Designing a minibinder against a mixed greasy and charged face of a PD(D/E)XK endonuclease domain-containing protein

The target was a PD(D/E)XK endonuclease domain-containing protein, and the site posed a mixed chemical problem. A strand rich in isoleucine and valine offered nonpolar surface and a backbone able to pair with another strand. Around it lay lysines, arginines, an aspartate and exposed aromatic rings, so a binder had to bury grease without leaving charges unanswered. The binder was a minibinder of 83 residues. Every structure and every verdict below came from computation, and no affinity was measured.

Target sequence: MPSKSKRKGNYHENWFVKLFNSWKLPAKKVPLSGSLGGEHTGDIKLTIKGKEYTVEVKYRAVDKFPSVFKVIQKRDIALYKRKTGEPRWVIIIPDTLVKEILK
Starting binder sequence: MAKVLSIDKDGGADYRVETDDLDEALEIYKELRKKYPDKYVGIQKLSSGKYIINVYSDESAVEEVVEKALDSGDVFFYFSKKQ

In the starting design, the binder's first helix lay near target residues Asp95, Val98, Lys99 and Leu102. Its second helix ran past Phe65, Ser67, Phe69, Tyr80 and Arg82, and its last strand paired with the target strand at Ile91. Each design below changed the best design so far, beginning with this one.

The first design carried Glu63Ala/Gly73Lys/Asp74Lys. Glu63, on the binder's second helix, hydrogen-bonded to target Ser67 and to the backbone of Val68, and packed against Ser67 and Phe69. Gly73 and Asp74, in the following loop, only grazed Arg88 and Trp89. Introducing these replacements into the binder lowered its predicted affinity for the target by a large margin, and the starting design was kept. The model gave no trustworthy placement, so new contacts could not be read. One likely factor was that alanine cannot make the side-chain hydrogen bonds of Glu63.

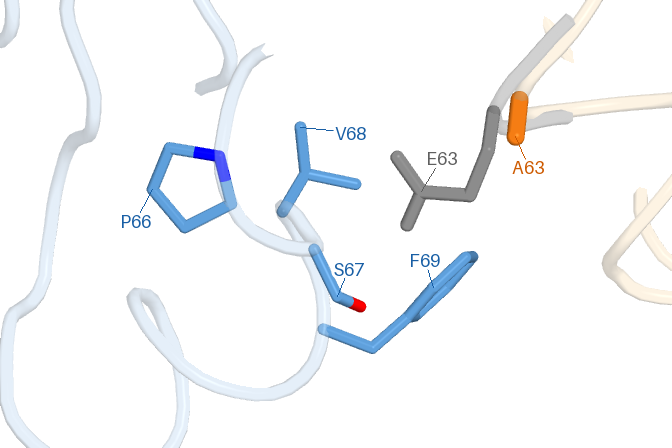
Close-up of Glu63Ala laid onto the earlier design's pose, with the old side chain gray, the new one orange and target residues Pro66, Ser67, Val68 and Phe69 blue. The close-ups each come from a single predicted structure, whose polar contacts are dashed; the text goes by what most predictions agree on, which may be fewer bonds.

The next design carried Leu22Phe/Glu59Met/Glu63Gln/Val75Ile. Leu22, on the first helix, packed on target Lys99 and Leu102, and Glu59 on the second helix lay against Phe69. Glu63 had the contacts already described, while Val75 made slight contact with Trp89, Val90 and Ile91. In the event of these four replacements, affinity for the target would probably decrease, and strongly; the starting design still stood. The placement was again unreliable. Glutamine can hydrogen-bond but lacks glutamate's charge, and whether that mattered here could not be told.

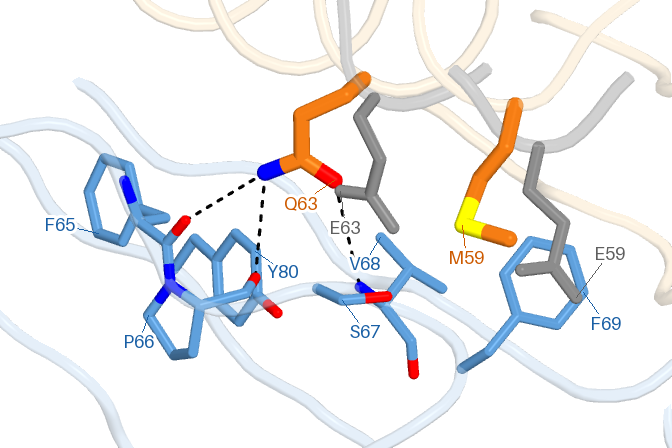
Close-up of Glu63Gln and Glu59Met beside target residues Phe65, Pro66, Ser67, Val68, Phe69 and Tyr80.

Glu63Leu/Ala69Gly/Gly73Asp followed. Glu63 still held its hydrogen bonds to Ser67 and the Val68 backbone; Ala69 and Gly73 had only marginal contact with Val90 and Arg88. The combination likely made a much looser binder than the best design so far, which was retained. No dependable interface was modelled. Leucine's nonpolar side chain cannot replace the hydrogen bonds of Glu63, a plausible part of the loss.

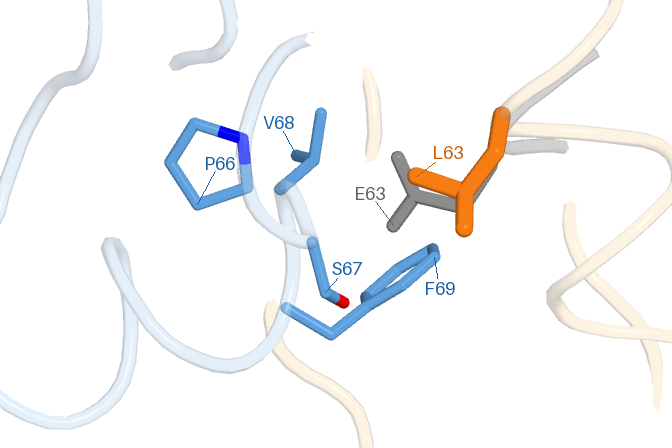
Close-up of Glu63Leu beside target residues Pro66, Ser67, Val68 and Phe69.

Then came Met1Gly/Leu26Met/Leu70Val/Phe76Lys. Met1 had no steady contact with the target. Leu26, on the first helix, packed on Val98 and Lys99. Leu70, on the second helix, packed on Phe65, Tyr80, Lys81, Trp89 and Val90, and Phe76, on the last strand, covered Ile91 and Leu102. These four replacements / the target: favorable, by prediction, and plainly so. All four were carried forward in the new best design. Met26 kept both contacts, and Val70 packed on Phe65, Arg82 and Val90. Lys76 kept Ile91 and Leu102 and added Trp89, perhaps because its long carbon chain can lie against nonpolar surface. Binder residues Lys45 and Tyr51 also gained hydrogen bonds to the target backbone, at Lys103 and Leu102. No single replacement could be credited.

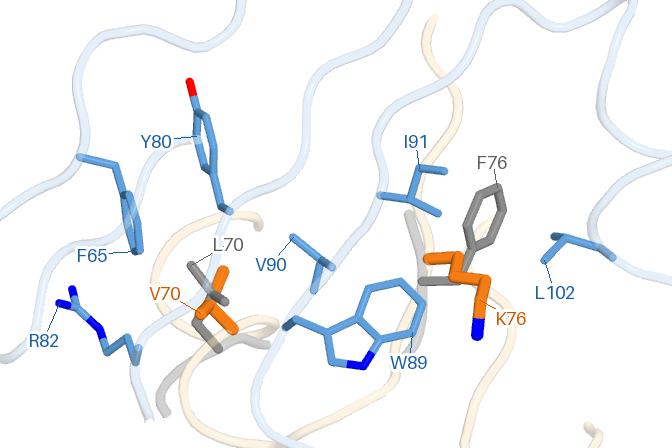
Close-up of Leu70Val and Phe76Lys beside target residues Phe65, Tyr80, Arg82, Trp89, Val90, Ile91 and Leu102.

On that background, Tyr51Phe/Glu59Ser/Ala69Ser/Val70Pro was modelled. Tyr51 packed on Leu102 and hydrogen-bonded to its backbone, Glu59 lay on Phe69, Ala69 hardly met Val90, and Val70 packed on Phe65, Arg82 and Val90. Seemingly, this variant's affinity for the target was far lower than that of the best design so far, which did not change. No new contacts could be trusted. Proline tends to disrupt a helix, so Val70Pro may have disturbed the second helix itself.

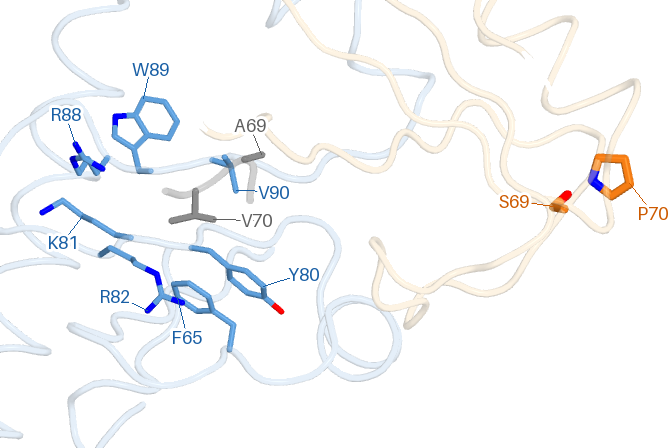
Close-up of Val70Pro and Ala69Ser laid onto the earlier design's pose, with target residues Phe65, Tyr80, Lys81, Arg82, Arg88, Trp89 and Val90.

The next entry was Leu22Ala/Glu59Met/Asp74Gln/Phe79Met. Leu22 now packed on target Lys99 and Lys103, and Glu59 on Phe69. Asp74 lightly met Trp89, and Phe79, on the last strand, was only at the margin of Ile92 and Ile93. Predicted verdict: a severely impaired binder, so the best design so far was unchanged. The model could not place the variant with confidence. Alanine offers less nonpolar surface than leucine, which may have weakened the first helix's hold.

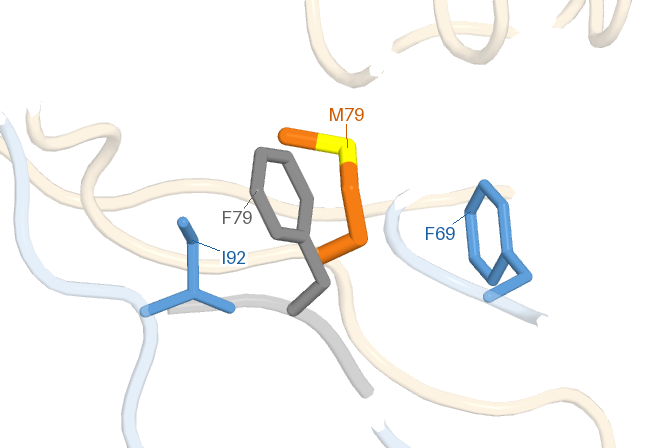
Close-up of Phe79Met laid onto the earlier design's pose, with target residues Phe69 and Ile92.

Arg33Tyr/Lys45Leu/Val62Trp/Gly73Tyr was next. Arg33, on the first helix, formed a salt bridge with target Asp95. Lys45 hydrogen-bonded to the backbone of Leu102 and Lys103 and packed on Leu102; Val62 packed on Phe69, and Gly73 barely reached Arg88 and Trp89. Introducing this set into the binder sharply lowered its predicted affinity for the target, and none of it was carried forward. Tyr73 gained packing on Pro87 and Arg88, but Tyr33, Leu45 and Trp62 had no steady target contact. A likely contributor was the loss of Arg33's positive charge opposite Asp95.

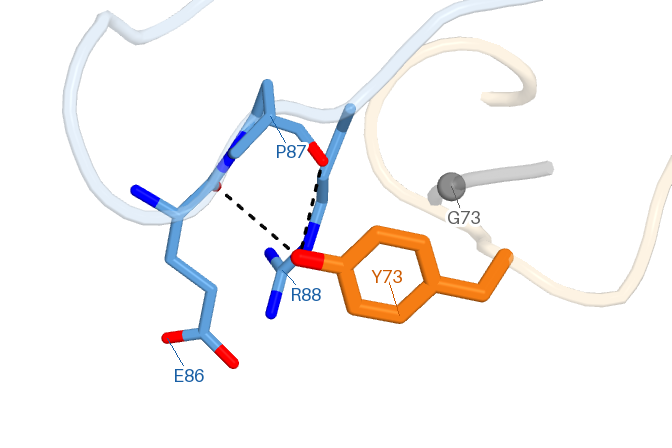
Close-up of Gly73Tyr beside target residues Glu86, Pro87 and Arg88.

Tyr29Asn/Lys45Arg/Glu59Met came after it. Tyr29 hydrogen-bonded to Asp95 and packed on it, Lys45 held the Leu102 and Lys103 backbone, and Glu59 packed on Phe69. In the event of these replacements, affinity for the target would probably decrease, a plain loss rather than a large one, and the best design so far stayed in place. Asn29 kept the hydrogen bond but not the packing, in keeping with its smaller size. Arg45 still packed on Leu102 without the backbone hydrogen bonds, and Met59 still met Phe69.

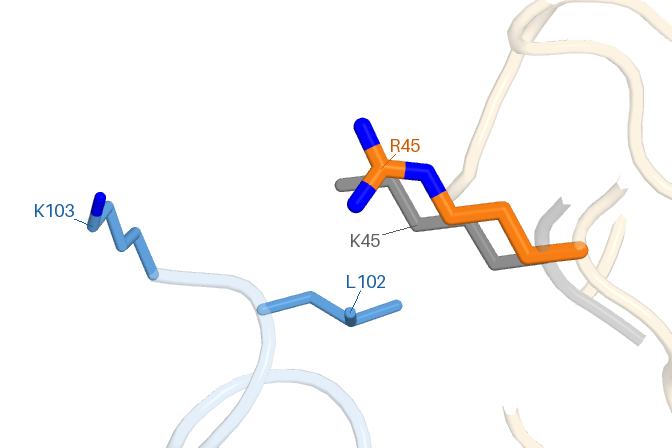
Close-up of Lys45Arg beside target residues Leu102 and Lys103.

Leu22Asn/Phe77Ile/Tyr78Met was then modelled. Leu22 packed on Lys99 and Lys103. On the last strand, Phe77 packed on Val90 and paired backbone to backbone with Ile91, while Tyr78 packed on Ile93, Val98 and Leu102. The three together likely made the binder much looser than the best design so far, which was kept. Asn22 merely brushed Leu102, and Ile77 and Met78 had only faint contact with Ile91. The backbone pairing at Phe77 was lost, and so was the salt bridge from Asp23 to Lys99. Weaker strand pairing was a plausible reason for the drop.

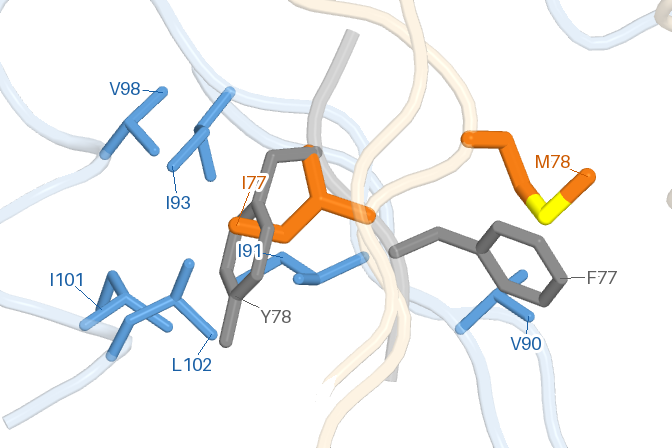
Close-up of Tyr78Met and Phe77Ile, the old binder laid onto the new pose, with target residues Val90, Ile91, Ile93, Val98, Ile101 and Leu102.

Tyr29Lys/Tyr78Leu/Ser80Ile followed. Tyr29 still hydrogen-bonded to and packed on Asp95, Tyr78 still covered Ile93, Val98 and Leu102, and Ser80, near the end of the last strand, had no steady target contact. Tyr29Lys/Tyr78Leu/Ser80Ile / the target: favorable, as computed, again by a plain margin. All three replacements were carried forward with the earlier four. Lys29 formed a salt bridge with Asp95. Leu78 packed on Val90 and Ile92 and paired through its backbone with Ile91 and Ile93. Ile80 packed on Val68 and Ile92 and paired with Ile93 and Asp95. Placing nonpolar side chains on a nonpolar strand probably helped, though the three changes were not separated.

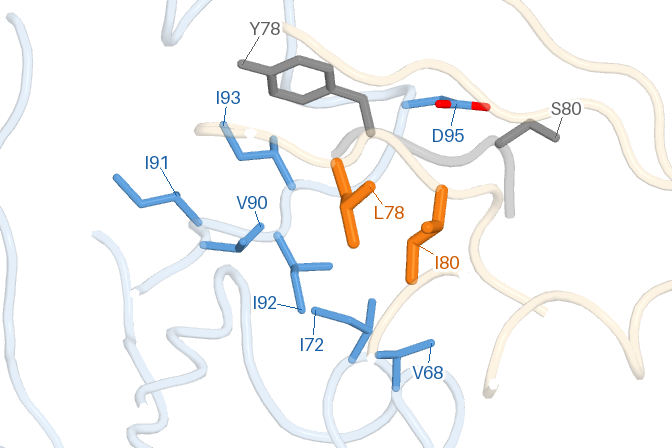
Close-up of Tyr78Leu and Ser80Ile beside target residues Val68, Ile72, Val90, Ile91, Ile92, Ile93 and Asp95.

Glu64Asn/Val66Ile/Gly73Pro was built on this design. Glu64 had no steady target contact, Val66 packed on Val68 and Tyr80 from the second helix, and Gly73 was barely in reach of Arg88. Seemingly, the variant's affinity for the target was far lower than that of the best design so far, which remained the reference. At the three changed positions the contacts were essentially as before. Elsewhere, Asp23 lost its salt bridge with Lys103 and Met26 its packing on Val98 and Lys99, but why these replacements should cause that was not evident.

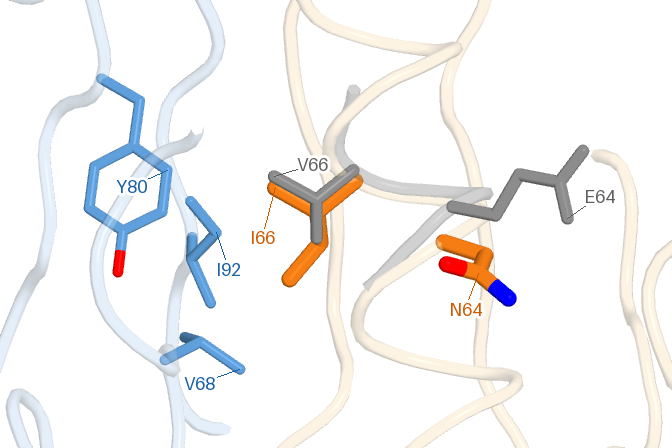
Close-up of Val66Ile and Glu64Asn beside target residues Val68, Tyr80 and Ile92.

The next entry read Val62Leu/Asp71Asn/Phe79His. Val62 packed on Phe69. Asp71, at the second helix, formed a salt bridge with Arg82 and a hydrogen bond from its own backbone to Arg88, and Phe79 now packed on Val98 and Leu102. Predicted verdict: a badly impaired binder, and nothing was carried forward. No reliable pose emerged. Asparagine has no charge with which to answer Arg82, one possible reason among the three changes.

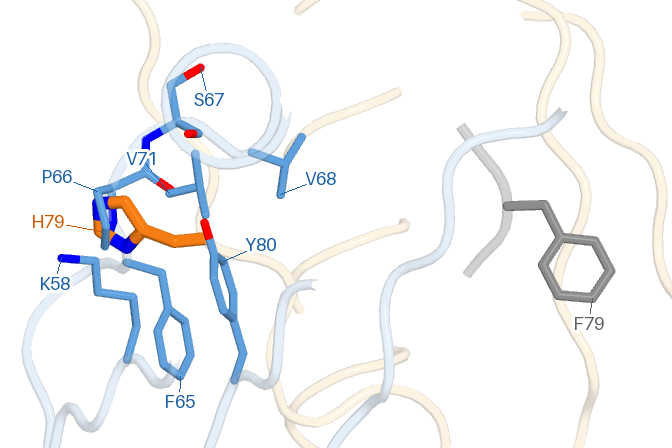
Close-up of Phe79His laid onto the earlier design's pose, with target residues Lys58, Phe65, Pro66, Ser67, Val68, Val71 and Tyr80.

Leu22Pro/Lys29Glu/Glu59Leu/Ala69Arg came next. Leu22 packed on Val98 and Lys103, Lys29 held its salt bridge with Asp95, Glu59 lay on Phe69, and Ala69 scarcely met Val90. Introducing these four into the binder greatly lowered its predicted affinity for the target, leaving the best design so far as it was. The new interface was too uncertain to read. Lys29Glu set a negative charge where a positive one had faced Asp95, and repulsion there may have contributed.

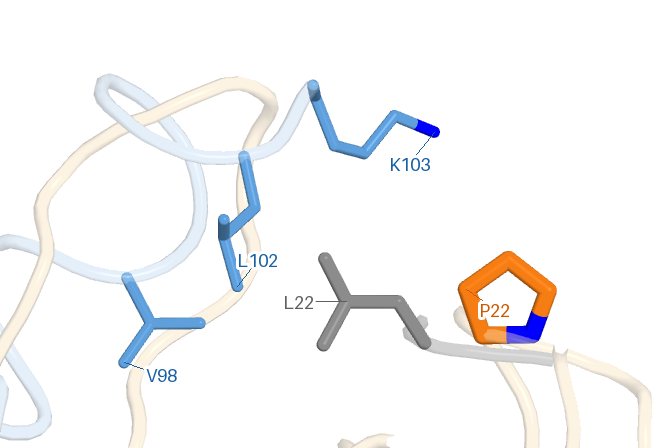
Close-up of Leu22Pro laid onto the earlier design's pose, with target residues Val98, Leu102 and Lys103.

Glu67Ala/Leu78Phe/Phe79Leu was then modelled. Glu67, on the second helix, packed on Lys64, hydrogen-bonded to the Phe65 backbone and formed a salt bridge with Arg82. Leu78 packed on Val90 and Ile92 while pairing with Ile91 and Ile93, and Phe79 packed on Val98 and Leu102. In the event of these replacements, affinity for the target would probably stay put, and the earlier design was retained. Ala67 kept only a trace of contact with Phe65. Phe78 kept the backbone pairing but not the side-chain packing, and Leu79 held its two contacts and added Ile93. That gain may have offset losses elsewhere.

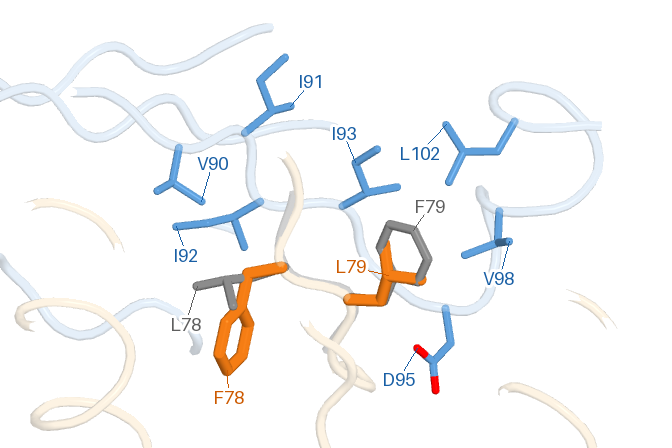
Close-up of Leu78Phe and Phe79Leu beside target residues Val90, Ile91, Ile92, Ile93, Asp95, Val98 and Leu102.

Asp23Asn/Met26Phe/Glu67Val/Leu78Ile followed. Asp23, on the first helix, formed salt bridges with Lys99 and Lys103, Met26 packed on Val98 and Lys99, and Glu67 and Leu78 had the contacts just described. The set likely made the binder far looser than the best design so far, which was not replaced. The model offered no firm placement. Asp23Asn and Glu67Val each removed a negative charge that had faced basic target residues, a probable but unseparated cause.

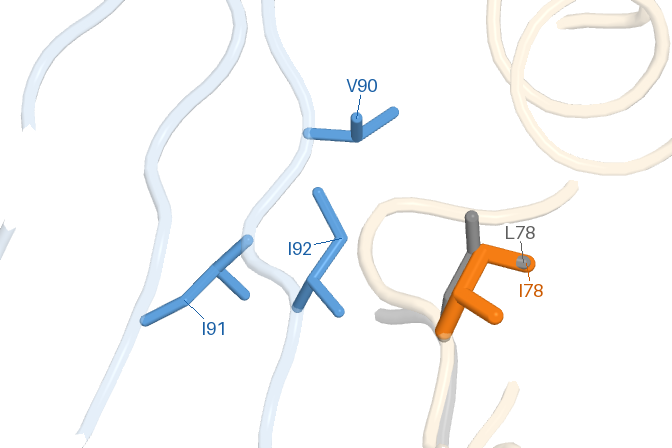
Close-up of Leu78Ile beside target residues Val90, Ile91 and Ile92.

Leu22Phe/Val66Ile/Ile80Arg was next. Leu22 packed on Val98 and Lys103, Val66 on Val68 and Tyr80, and Ile80 on Val68 and Ile92 while its backbone paired with Ile93 and Asp95. Leu22Phe/Val66Ile/Ile80Arg / the target: unfavorable by prediction, and strongly so; the best design so far was kept. The binder shifted on the target. Phe22 spread over Val98, Lys99, Leu102 and Lys103, and Ile66 kept its contacts, but Arg80 hardly touched Asp95 and lost the rest. A charged side chain was probably a poor substitute on this nonpolar patch.

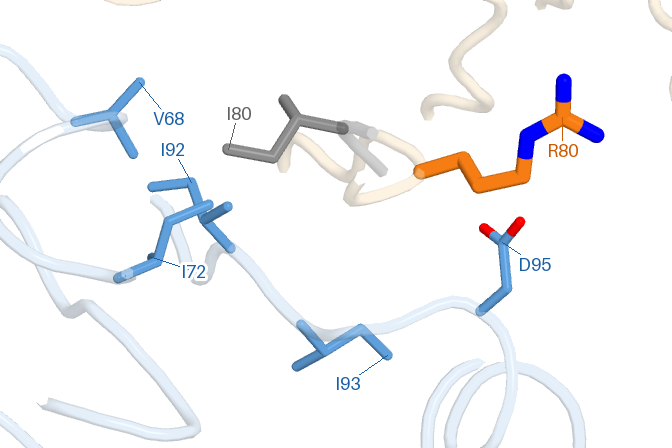
Close-up of Ile80Arg beside target residues Val68, Ile72, Ile92, Ile93 and Asp95.

Asp23Tyr/Glu67Gln/Val70Leu/Lys82Asp was also modelled. Asp23 bridged Lys99 and Lys103, Glu67 met Lys64, Phe65 and Arg82, and Val70 packed on Phe65, Arg82 and Val90. Lys82, in the closing loop, hydrogen-bonded to the backbone of Ile72 and packed on Ile72 and Pro94. Seemingly, this variant's affinity for the target was much lower than that of the best design so far, which stood unchanged. Tyr23 packed on Lys99 without a salt bridge, Gln67 kept a hydrogen bond to Arg82, and Leu70 packed on Phe65, Tyr80, Trp89 and Val90. Asp82 had no steady contact. The lost charge pairing at Asp23 may have outweighed the added packing.

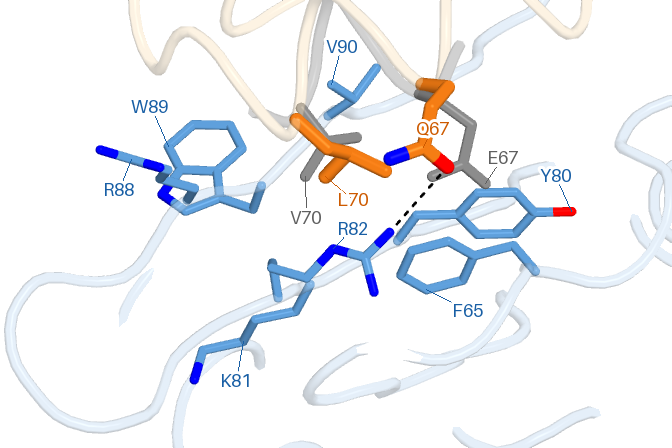
Close-up of Val70Leu and Glu67Gln beside target residues Phe65, Tyr80, Lys81, Arg82, Arg88, Trp89 and Val90.

The overall best was therefore the design that joined Met1Gly/Leu26Met/Leu70Val/Phe76Lys with Tyr29Lys/Tyr78Leu/Ser80Ile. It was predicted to bind far better than the starting design, with a confidently modelled interface.

Final binder sequence: GAKVLSIDKDGGADYRVETDDLDEAMEIKKELRKKYPDKYVGIQKLSSGKYIINVYSDESAVEEVVEKAVDSGDVKFLFIKKQ

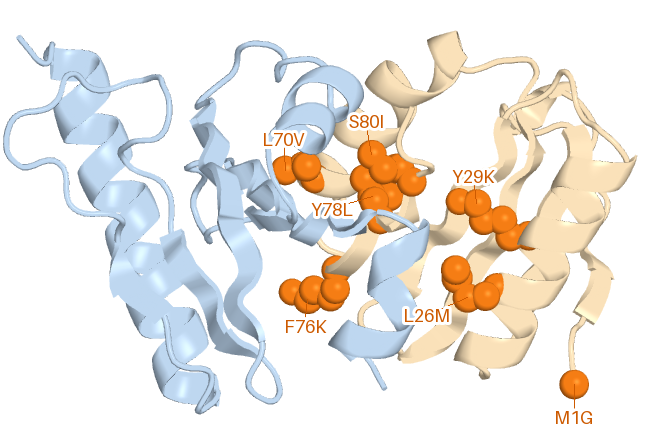
The whole final complex, with the target pale blue, the binder pale orange and the side chains that differ from the start shown as orange spheres.

Taken together, the predictions favored a binder that laid a strand along the target's Ile91 to Asp95 stretch and answered the charges on either side. On that strand, binder positions 78 and 80 suited nonpolar side chains. Leucine at 78 and isoleucine at 80 arrived together in an improved design, while arginine at 80 came with a large loss. Phenylalanine at 78 was tolerated in one combination. Lysine at 76 was compatible with Trp89, and position 79 accepted phenylalanine or leucine, whereas the designs with methionine or histidine there fared far worse.

On the first helix, the predictions favored a nonpolar residue at 22, aspartate at 23 facing Lys99 and Lys103, methionine at 26, and lysine at 29 facing Asp95. Leucine at 22 outlasted every alternative tried, though never in a clean comparison. On the second helix, Glu63 near Ser67 and Asp71 near Arg82 were best left acidic, and valine was favored at 66 and 70. Glu67 made several contacts, yet alanine there was tolerated in one combination, so its importance stayed uncertain.

What the predictions advised against was proline within the helices, a negative charge facing Asp95, and the loss of acids that face the target's lysines and arginines. Replacements at Glu59 and Gly73 also appeared only in weaker designs, although their contacts were modest. Nearly all these lessons rest on replacements made together, so each is a lead to test singly.